# Shaping a nanobody against an Agromyces protein

The target is the methylated-DNA-[protein]-cysteine S-methyltransferase DNA binding domain-containing protein from Agromyces.

Target sequence: MPQQHAEGFVEAVLVVVADIPPGQVATYGDVAALLGSRGARAVGQVMARSGGDVPWWRVVRAGGRPPAGHAERARQHYLDEGTPLRPASDDDGYRIDLAACRWRA

Starting nanobody, numbered sequentially: EVQLVESGGGLVKPGGSLRLSCAASGFTFSSYYMAWFRQAPGKEREFVSAISRGGYTIYARSVKGRFTISRDNAKNSLYLQMNSLRAEDTAVYYCAATGRSIYLRYAEYYQYWGQGTLVTVSS

Predicted complex (target, then binder):
Amino acid sequence: MPQQHAEGFVEAVLVVVADIPPGQVATYGDVAALLGSRGARAVGQVMARSGGDVPWWRVVRAGGRPPAGHAERARQHYLDEGTPLRPASDDDGYRIDLAACRWRA
Amino acid sequence: EVQLVESGGGLVKPGGSLRLSCAASGFTFSSYYMAWFRQAPGKEREFVSAISRGGYTIYARSVKGRFTISRDNAKNSLYLQMNSLRAEDTAVYYCAATGRSIYLRYAEYYQYWGQGTLVTVSS
Repeated sequence: MPQQHAEGFVEAVLVVVADIPPGQVATYGDVAALLGSRGARAVGQVMARSGGDVPWWRVVRAGGRPPAGHAERARQHYLDEGTPLRPASDDDGYRIDLAACRWRA
Repeated sequence: EVQLVESGGGLVKPGGSLRLSCAASGFTFSSYYMAWFRQAPGKEREFVSAISRGGYTIYARSVKGRFTISRDNAKNSLYLQMNSLRAEDTAVYYCAATGRSIYLRYAEYYQYWGQGTLVTVSS
């Protein structure tokens, strides 16, 4: 991605995230793959800085882990949207069932 | 055949308002990203605003807070509400559509273009 598109990358991430339907999710890597040239870390940085006005809970970590530091806040969104969850024994307490709801853009 | 047809341009005094419309046909409107660009005489075409198929809106800094983009997927129509108009908003305004790219500020990624509607802001 050329440097002159840096603002364009932030907006492109947010465009993709806004396209994710309720009850479905994408991983940070899934979003990065749709954008072609930047990795999951760059997507995560955009979401941390600029993701407040898009359905940020629909972007999840590998293995179906909820967004880091936001598992409790995200859980209500998943319940409201019917996003399939499973129990987990780690600090997050649950996983998104990716096999059941991974967005195919 | 894809068509984008703009309307609503005209002459308006500074501080006034206009609403532009773009009627689309020949493609599945709800699956496309839509945008407005403008070109003033002697200048390169510049980005004005875009709206994703998911409803996320983007504005050029020069119009943010004054212009509002919207779409009506049932009517296959794109709109631009322009308030607090200034002389520097004078341009031909173009409707554009893409189904291929999520980089919505950049004209080179748009597949389909209308013929434009002239907006003149003058005393």

All structures and binding outcomes here come from computed models rather than measurements.

## Mutant 1

Q: Would you expect Tyr106Glu to help this binder engage the target?

A: No, it is predicted to hinder engagement. In the binder's CDR3 loop, Tyr106 only grazes target Gln4, His5 and Gly8, and glutamate makes no lasting contact. Binder Ser52 and Ile102 also lose their packing against target Val15, and Ile102 leaves target Val16, so the cost may be indirect. The starting design remains the current lead.

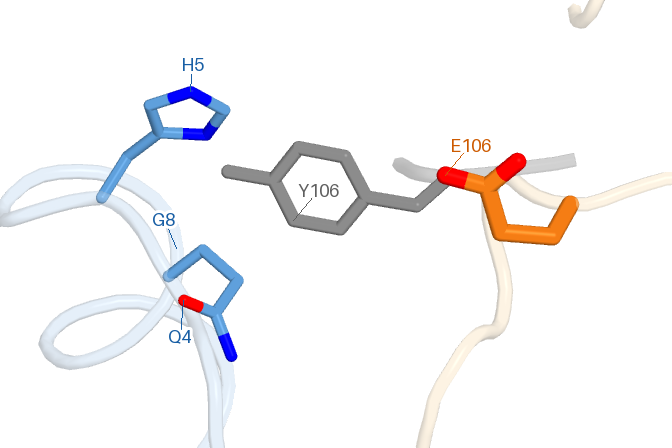
Tyr106Glu beside target Gln4, His5 and Gly8, with the old side chain gray, the new one orange and target residues blue. Here and below, any dashes link polar atoms that lie close in one sampled model; only those that persist from model to model count as bonds in the text.

## Mutant 2

Q: Does the mutant with Ile102Gln, Leu104Phe and Arg105Trp hold the target more tightly?

A: Seemingly not; its predicted grip loosens sharply, and no reliable pose emerges. In the current lead, Ile102 and Leu104 cover a nonpolar patch around target Val15, while Arg105 forms salt bridges with target Glu7 and Glu11. Added polarity, extra bulk or the lost charge could each be responsible, and all three CDR3 replacements are dropped.

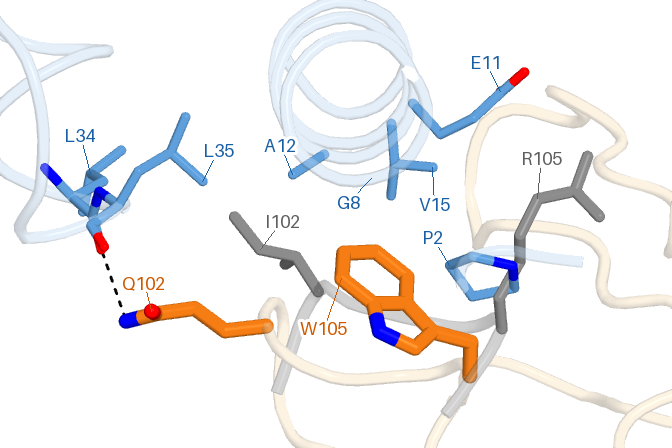
Ile102Gln and Arg105Trp near target Glu11, Ala12, Val15 and Leu35.

## Mutant 3

Q: Is Tyr33Arg with Ser52Lys and Ile58Arg something I'd regret ordering, binding-wise?

A: Probably; predicted binding gets far worse, and the binder's placement becomes uncertain. In the current lead, CDR1's Tyr33 hydrogen-bonds to target Asp19 and joins CDR2's Ser52 against target Val15, while Ile58 rests on target Glu11. Despite the nearby acids, three long, positive side chains may crowd this partly nonpolar surface. None is kept.

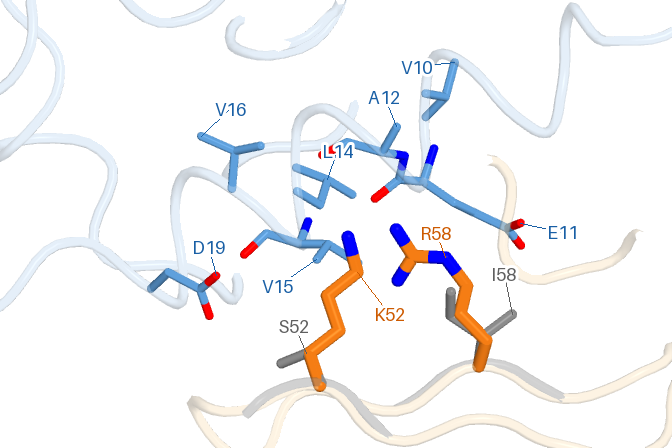
Ser52Lys and Ile58Arg laid onto the earlier pose, near target Glu11, Val15 and Asp19.

## Mutant 4

Q: Would you expect Gly54Lys, Tyr56Ser and Leu104Ser to help engagement?

A: No, they should hinder it severely, and the model finds no convincing pose. In the current lead, Gly54's backbone hydrogen-bonds to target Asp19, Tyr56 covers target Leu14, Val15 and Val54, and Leu104 also meets target Val15. Two small, polar serines plausibly leave that hydrophobic patch uncovered, though the lysine may contribute. The mutant is set aside.

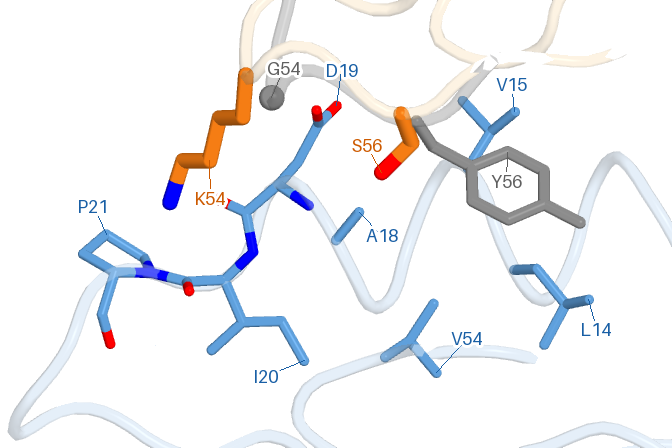
Tyr56Ser and Gly54Lys laid onto the earlier pose, near target Leu14, Val15, Asp19 and Val54.

## Mutant 5

Q: Does the mutant with Tyr56Phe, Arg105Tyr and Tyr106Ile hold on more tightly?

A: Seemingly not; its modelled grip is much looser, with no dependable pose. Position 56 keeps its ring, and Tyr106 has little contact to lose, so removing Arg105's salt bridges to target Glu7 and Glu11 is a reasonable suspect. The effects cannot be separated, however, and the current lead stands.

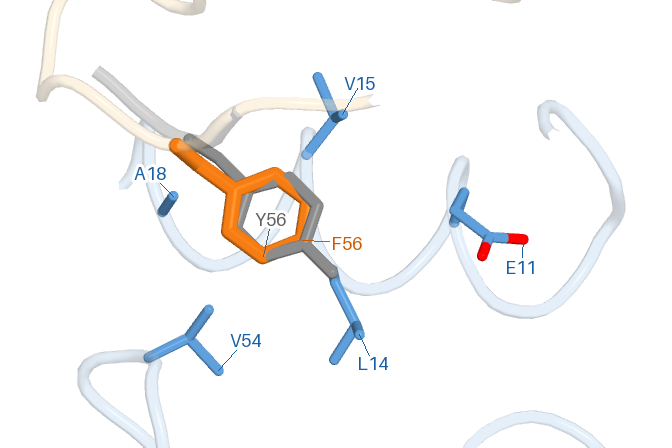
Tyr56Phe near target Leu14, Val15, Ala18 and Val54.

## Mutant 6

Q: Would I regret ordering Ser101Arg?

A: Probably; predicted binding gets worse. CDR3's Ser101 has no steady partner, whereas arginine reaches target Val16 and Trp103. Meanwhile, binder Ser52 loses target Val15, and Ile102 loses target Val15 and Val16. In this setting, accommodating the long side chain may cost more packing than it adds, and serine stays.

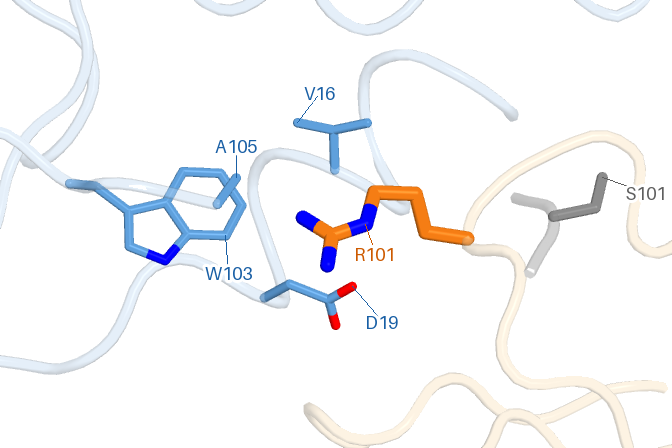
Ser101Arg near target Val16, Asp19, Trp103 and Ala105, with the old binder laid onto the new pose.

## Mutant 7

Q: Would you expect Tyr33Thr to help this binder engage the target?

A: Yes, it is predicted to help. Threonine gives up the tyrosine's packing on target Val15 and its hydrogen bond to target Asp19, which it now only brushes. Binder Ser52 and Ser101 both gain hydrogen bonds to that aspartate, although Ser52 and Ile102 lose some packing. Removing the bulky ring may let the small hydroxyl groups gather around the carboxylate. This mutant becomes the current lead.

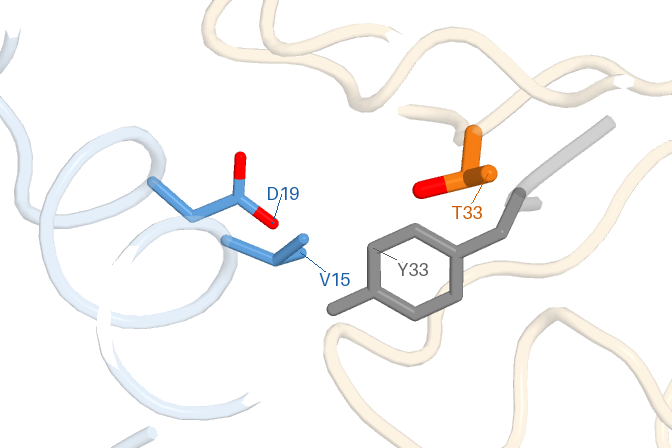
Tyr33Thr beside target Val15 and Asp19.

## Mutant 8

Q: Does the mutant with Arg53Tyr, Gly54Asn and Glu108Asp hold the target more tightly?

A: Seemingly not; its predicted grip loosens greatly, and its pose is unresolved. In the current lead, Arg53 forms a salt bridge with target Asp19, Gly54's backbone bonds to the same residue, and Glu108 has no stable contact. Disturbing CDR2's hold on that aspartate is a likely explanation. The replacements are discarded.

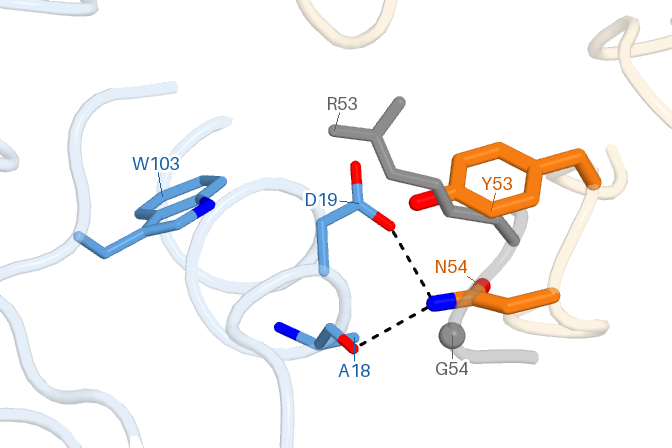
Gly54Asn and Arg53Tyr near target Ala18, Asp19 and Trp103.

## Mutant 9

Q: With Thr33 now in the binder, is Tyr106Glu something I'd regret ordering?

A: Not really; predicted binding is about unchanged. Tyr106 merely skims target Gln4, and glutamate finds no steady partner. Unlike in mutant 1, no contacts disappear elsewhere, suggesting that this peripheral position's effect depends on the surrounding sequence. The current lead keeps its tyrosine.

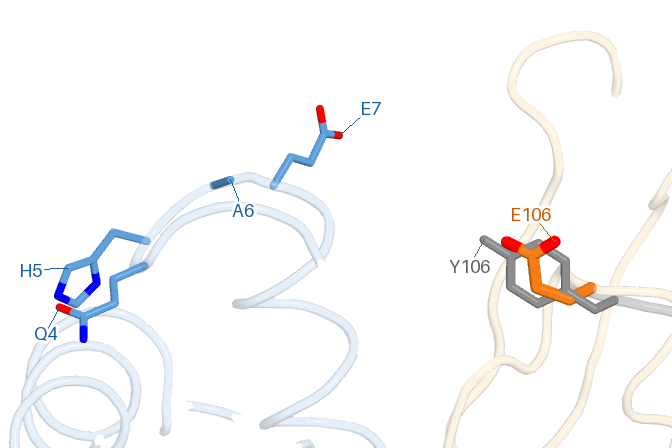
Tyr106Glu near target Gln4, His5, Ala6 and Glu7.

## Mutant 10

Q: Would you expect Ile58His to help engagement?

A: No, it is predicted to hinder engagement badly, leaving no trustworthy pose. Ile58 lies against target Glu11, and this single replacement shows how sensitive that spot is. A branched, nonpolar side chain may fit against the glutamate's carbon stem better than a polar ring does. Isoleucine stays.

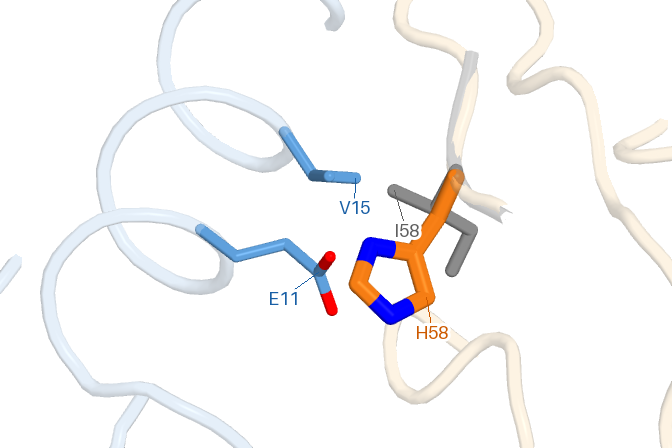
Ile58His laid onto the earlier pose, beside target Glu11 and Val15.

## Mutant 11

Q: Does the mutant with Gly54Arg, Tyr103Phe and Tyr106Glu hold on more tightly?

A: Seemingly not; its computed grip is far weaker. Arg54 keeps the backbone bond to target Asp19 and adds packing against that residue and target Pro21, but binder Arg53 stops packing on the aspartate. Phe103 loses the tyrosine's contact with target Met1, and Glu106 has no steady partner. These modest changes do not clearly explain so large a drop. The current lead stands.

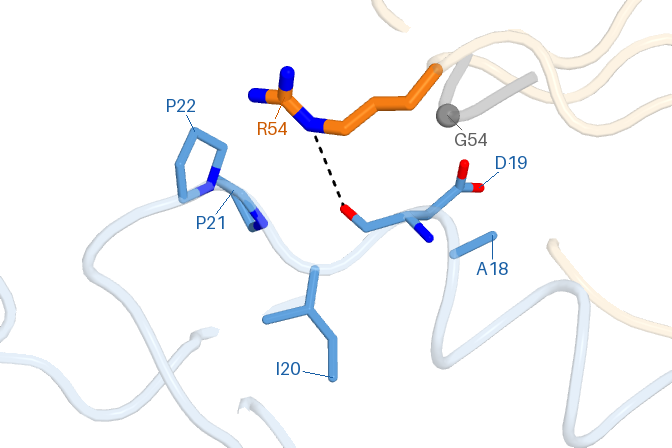
Gly54Arg near target Ala18, Asp19 and Pro21.

## Mutant 12

Q: Is Gly54Arg with Ile102Gly and Tyr106Glu an order I'd regret?

A: No, it improves predicted binding. Arg54 again lies against target Asp19 and Pro21, despite the nearby positive charge of target Arg58. Position 102 touches the target only lightly before and after, and Glu106 remains unengaged. The pose shifts, with binder Tyr103 settling onto target Ala12 and Leu35 while Tyr56 leaves target Leu14.

This mutant differs from mutant 11 only in having Gly102 and retaining Tyr103, so glycine may give the tyrosine room to pack, though neither difference is tested alone. All three replacements enter the current lead.

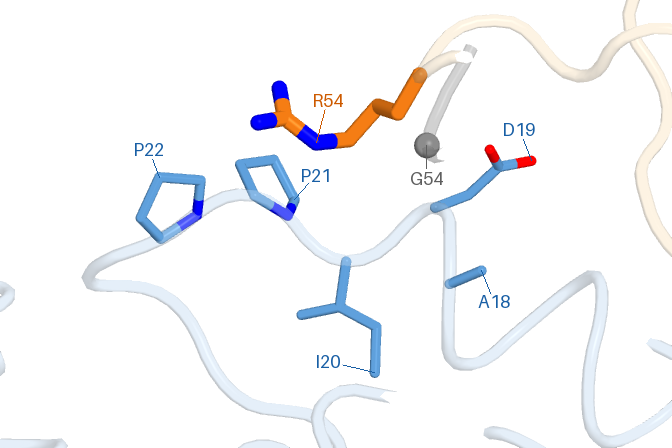
Gly54Arg beside target Asp19, Ile20 and Pro21.

## Mutant 13

Q: Would you expect Arg54Glu, Ile58Arg and Ser101Met to help this binder engage the target?

A: No, they are expected to hinder it severely. Glu54 keeps the backbone bond but loses target Pro21 and places a negative charge beside target Asp19. Met101 trades a hydrogen bond to that aspartate for wider packing, and binder Arg53 loses its salt bridge to it. The binder's new Arg58 does pair with target Glu11, but this apparently cannot offset poorer polar contacts at the aspartate, the loss of isoleucine, or both. Nothing is carried forward.

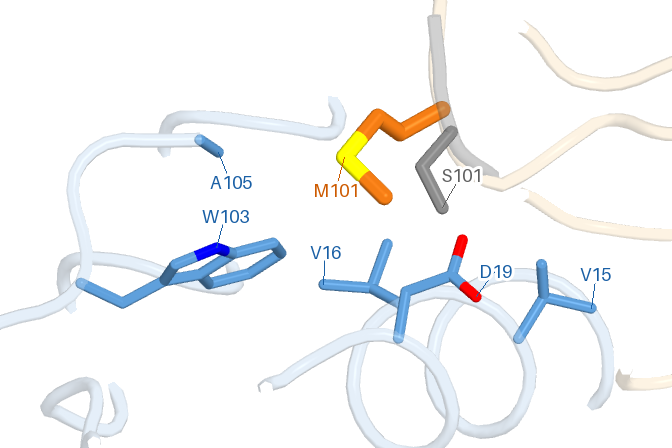
Ser101Met near target Val16, Asp19 and Trp103.

## Mutant 14

Q: Does the mutant with Ser101Arg, Ala107Ile and Gln111Asp hold the target more tightly?

A: Seemingly yes; its predicted grip tightens. Ser101 touches target Val16 and hydrogen-bonds to target Asp19, whereas Arg101 forms a salt bridge with the aspartate and rests on target Trp103 and Ala105. Binder Arg53 swaps its own salt bridge there for a backbone hydrogen bond.

The same arginine makes no salt bridge in mutant 6, so the intervening replacements may let it sit better. Ile107 and Asp111 make no steady target contact but could help indirectly. This mutant becomes the current lead.

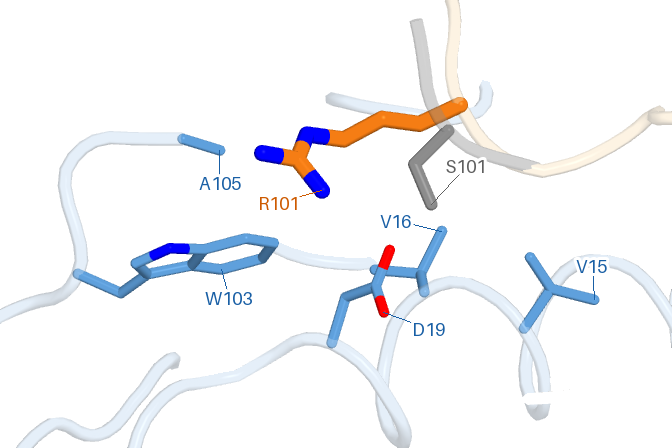
Ser101Arg near target Asp19, Trp103 and Ala105.

## Mutant 15

Q: Is Ile58Lys something I'd regret ordering, binding-wise?

A: Probably; predicted binding gets far worse. Lysine still rests against target Glu11 but forms no salt bridge, and binder Arg105 gains packing there, so the contacts do not explain the loss. Together with the histidine and arginine mutants, the result suggests that binder position 58 prefers a compact, nonpolar side chain. Isoleucine is retained.

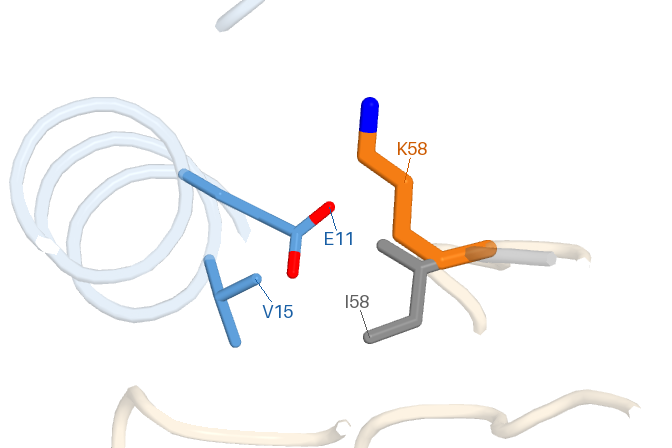
Ile58Lys beside target Glu11 and Val15.

## Mutant 16

Q: Would you expect Ser52Asp, Gly55Asp and Tyr56Arg to help engagement?

A: No, they should hinder it greatly, and no credible pose is predicted. In the current lead, Ser52 hydrogen-bonds to target Asp19 and Gly55 grazes it, so two new acids could repel it. Arginine also replaces the ring covering target Val15, Ala18 and Val54, which may spoil that packing. The mutant is dropped.

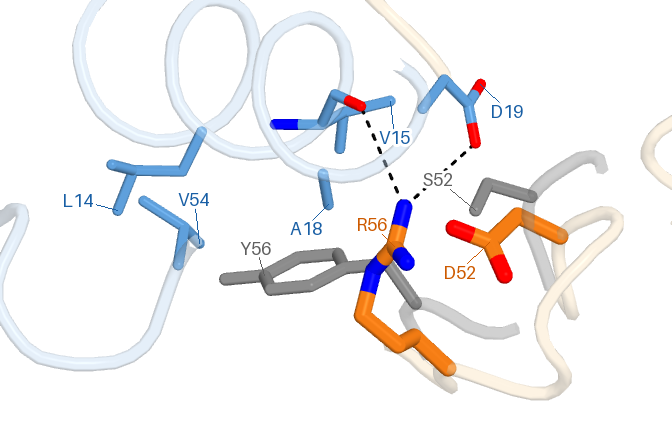
Tyr56Arg and Ser52Asp near target Val15, Ala18, Asp19 and Val54.

## Mutant 17

Q: Does the mutant with Arg54Gly, Arg101Ile and Gly102Ser hold on more tightly?

A: Seemingly not; its modelled grip loosens. Gly54 only brushes target Ala18 and Asp19. Ile101 still touches target Trp103 but cannot form a salt bridge, and binder Ser52 loses its hydrogen bond to the aspartate. There are gains: Ser102 bonds to the backbone of target Ala12, and binder Arg53 recovers its salt bridge in place of a backbone bond. The thinner network around target Asp19 probably outweighs them, and the current lead stands.

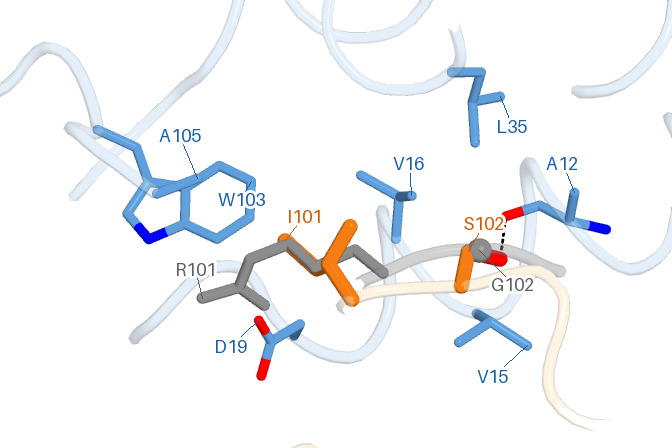
Arg101Ile and Gly102Ser near target Ala12, Val15, Asp19 and Trp103.

## The best design

Mutant 14 is the best overall, with far better predicted binding than the start and a confidently modelled interface. It carries Tyr33Thr, Gly54Arg, Ser101Arg, Ile102Gly, Tyr106Glu, Ala107Ile and Gln111Asp.

Final sequence: EVQLVESGGGLVKPGGSLRLSCAASGFTFSSYTMAWFRQAPGKEREFVSAISRRGYTIYARSVKGRFTISRDNAKNSLYLQMNSLRAEDTAVYYCAATGRRGYLREIEYYDYWGQGTLVTVSS

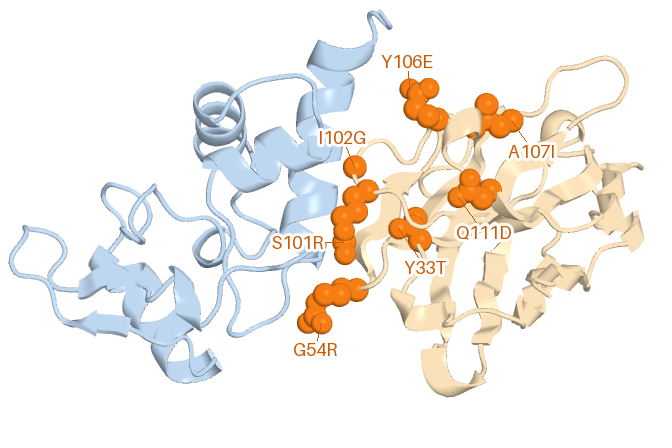
The final complex, with the target pale blue, the binder pale orange and side chains that differ from the start as orange spheres.

## What this target wants

The predictions favor hydrogen-bond donors and positive charge around target Asp19, supplied by binder Ser52, the backbones of Arg53 and Arg54, and the Arg101 salt bridge. Beside this polar center, they favor aromatic or aliphatic cover for target Val15 and its neighbors, from binder Tyr56 and Leu104. Target Glu11 takes both a charged partner, Arg105, and a nonpolar one, Ile58. Binder Tyr103 lies against target Gly8, Phe9, Ala12 and Leu35 and hydrogen-bonds to target Ser37.

Small residues at binder positions 33 and 102 appear to leave room for these contacts, although only Thr33 is tested alone. The clearest thing to avoid is histidine or lysine at binder position 58. The combined mutants also argue against placing acids beside target Asp19, putting small polar or charged side chains over the Val15 patch, and giving up the binder's Arg105.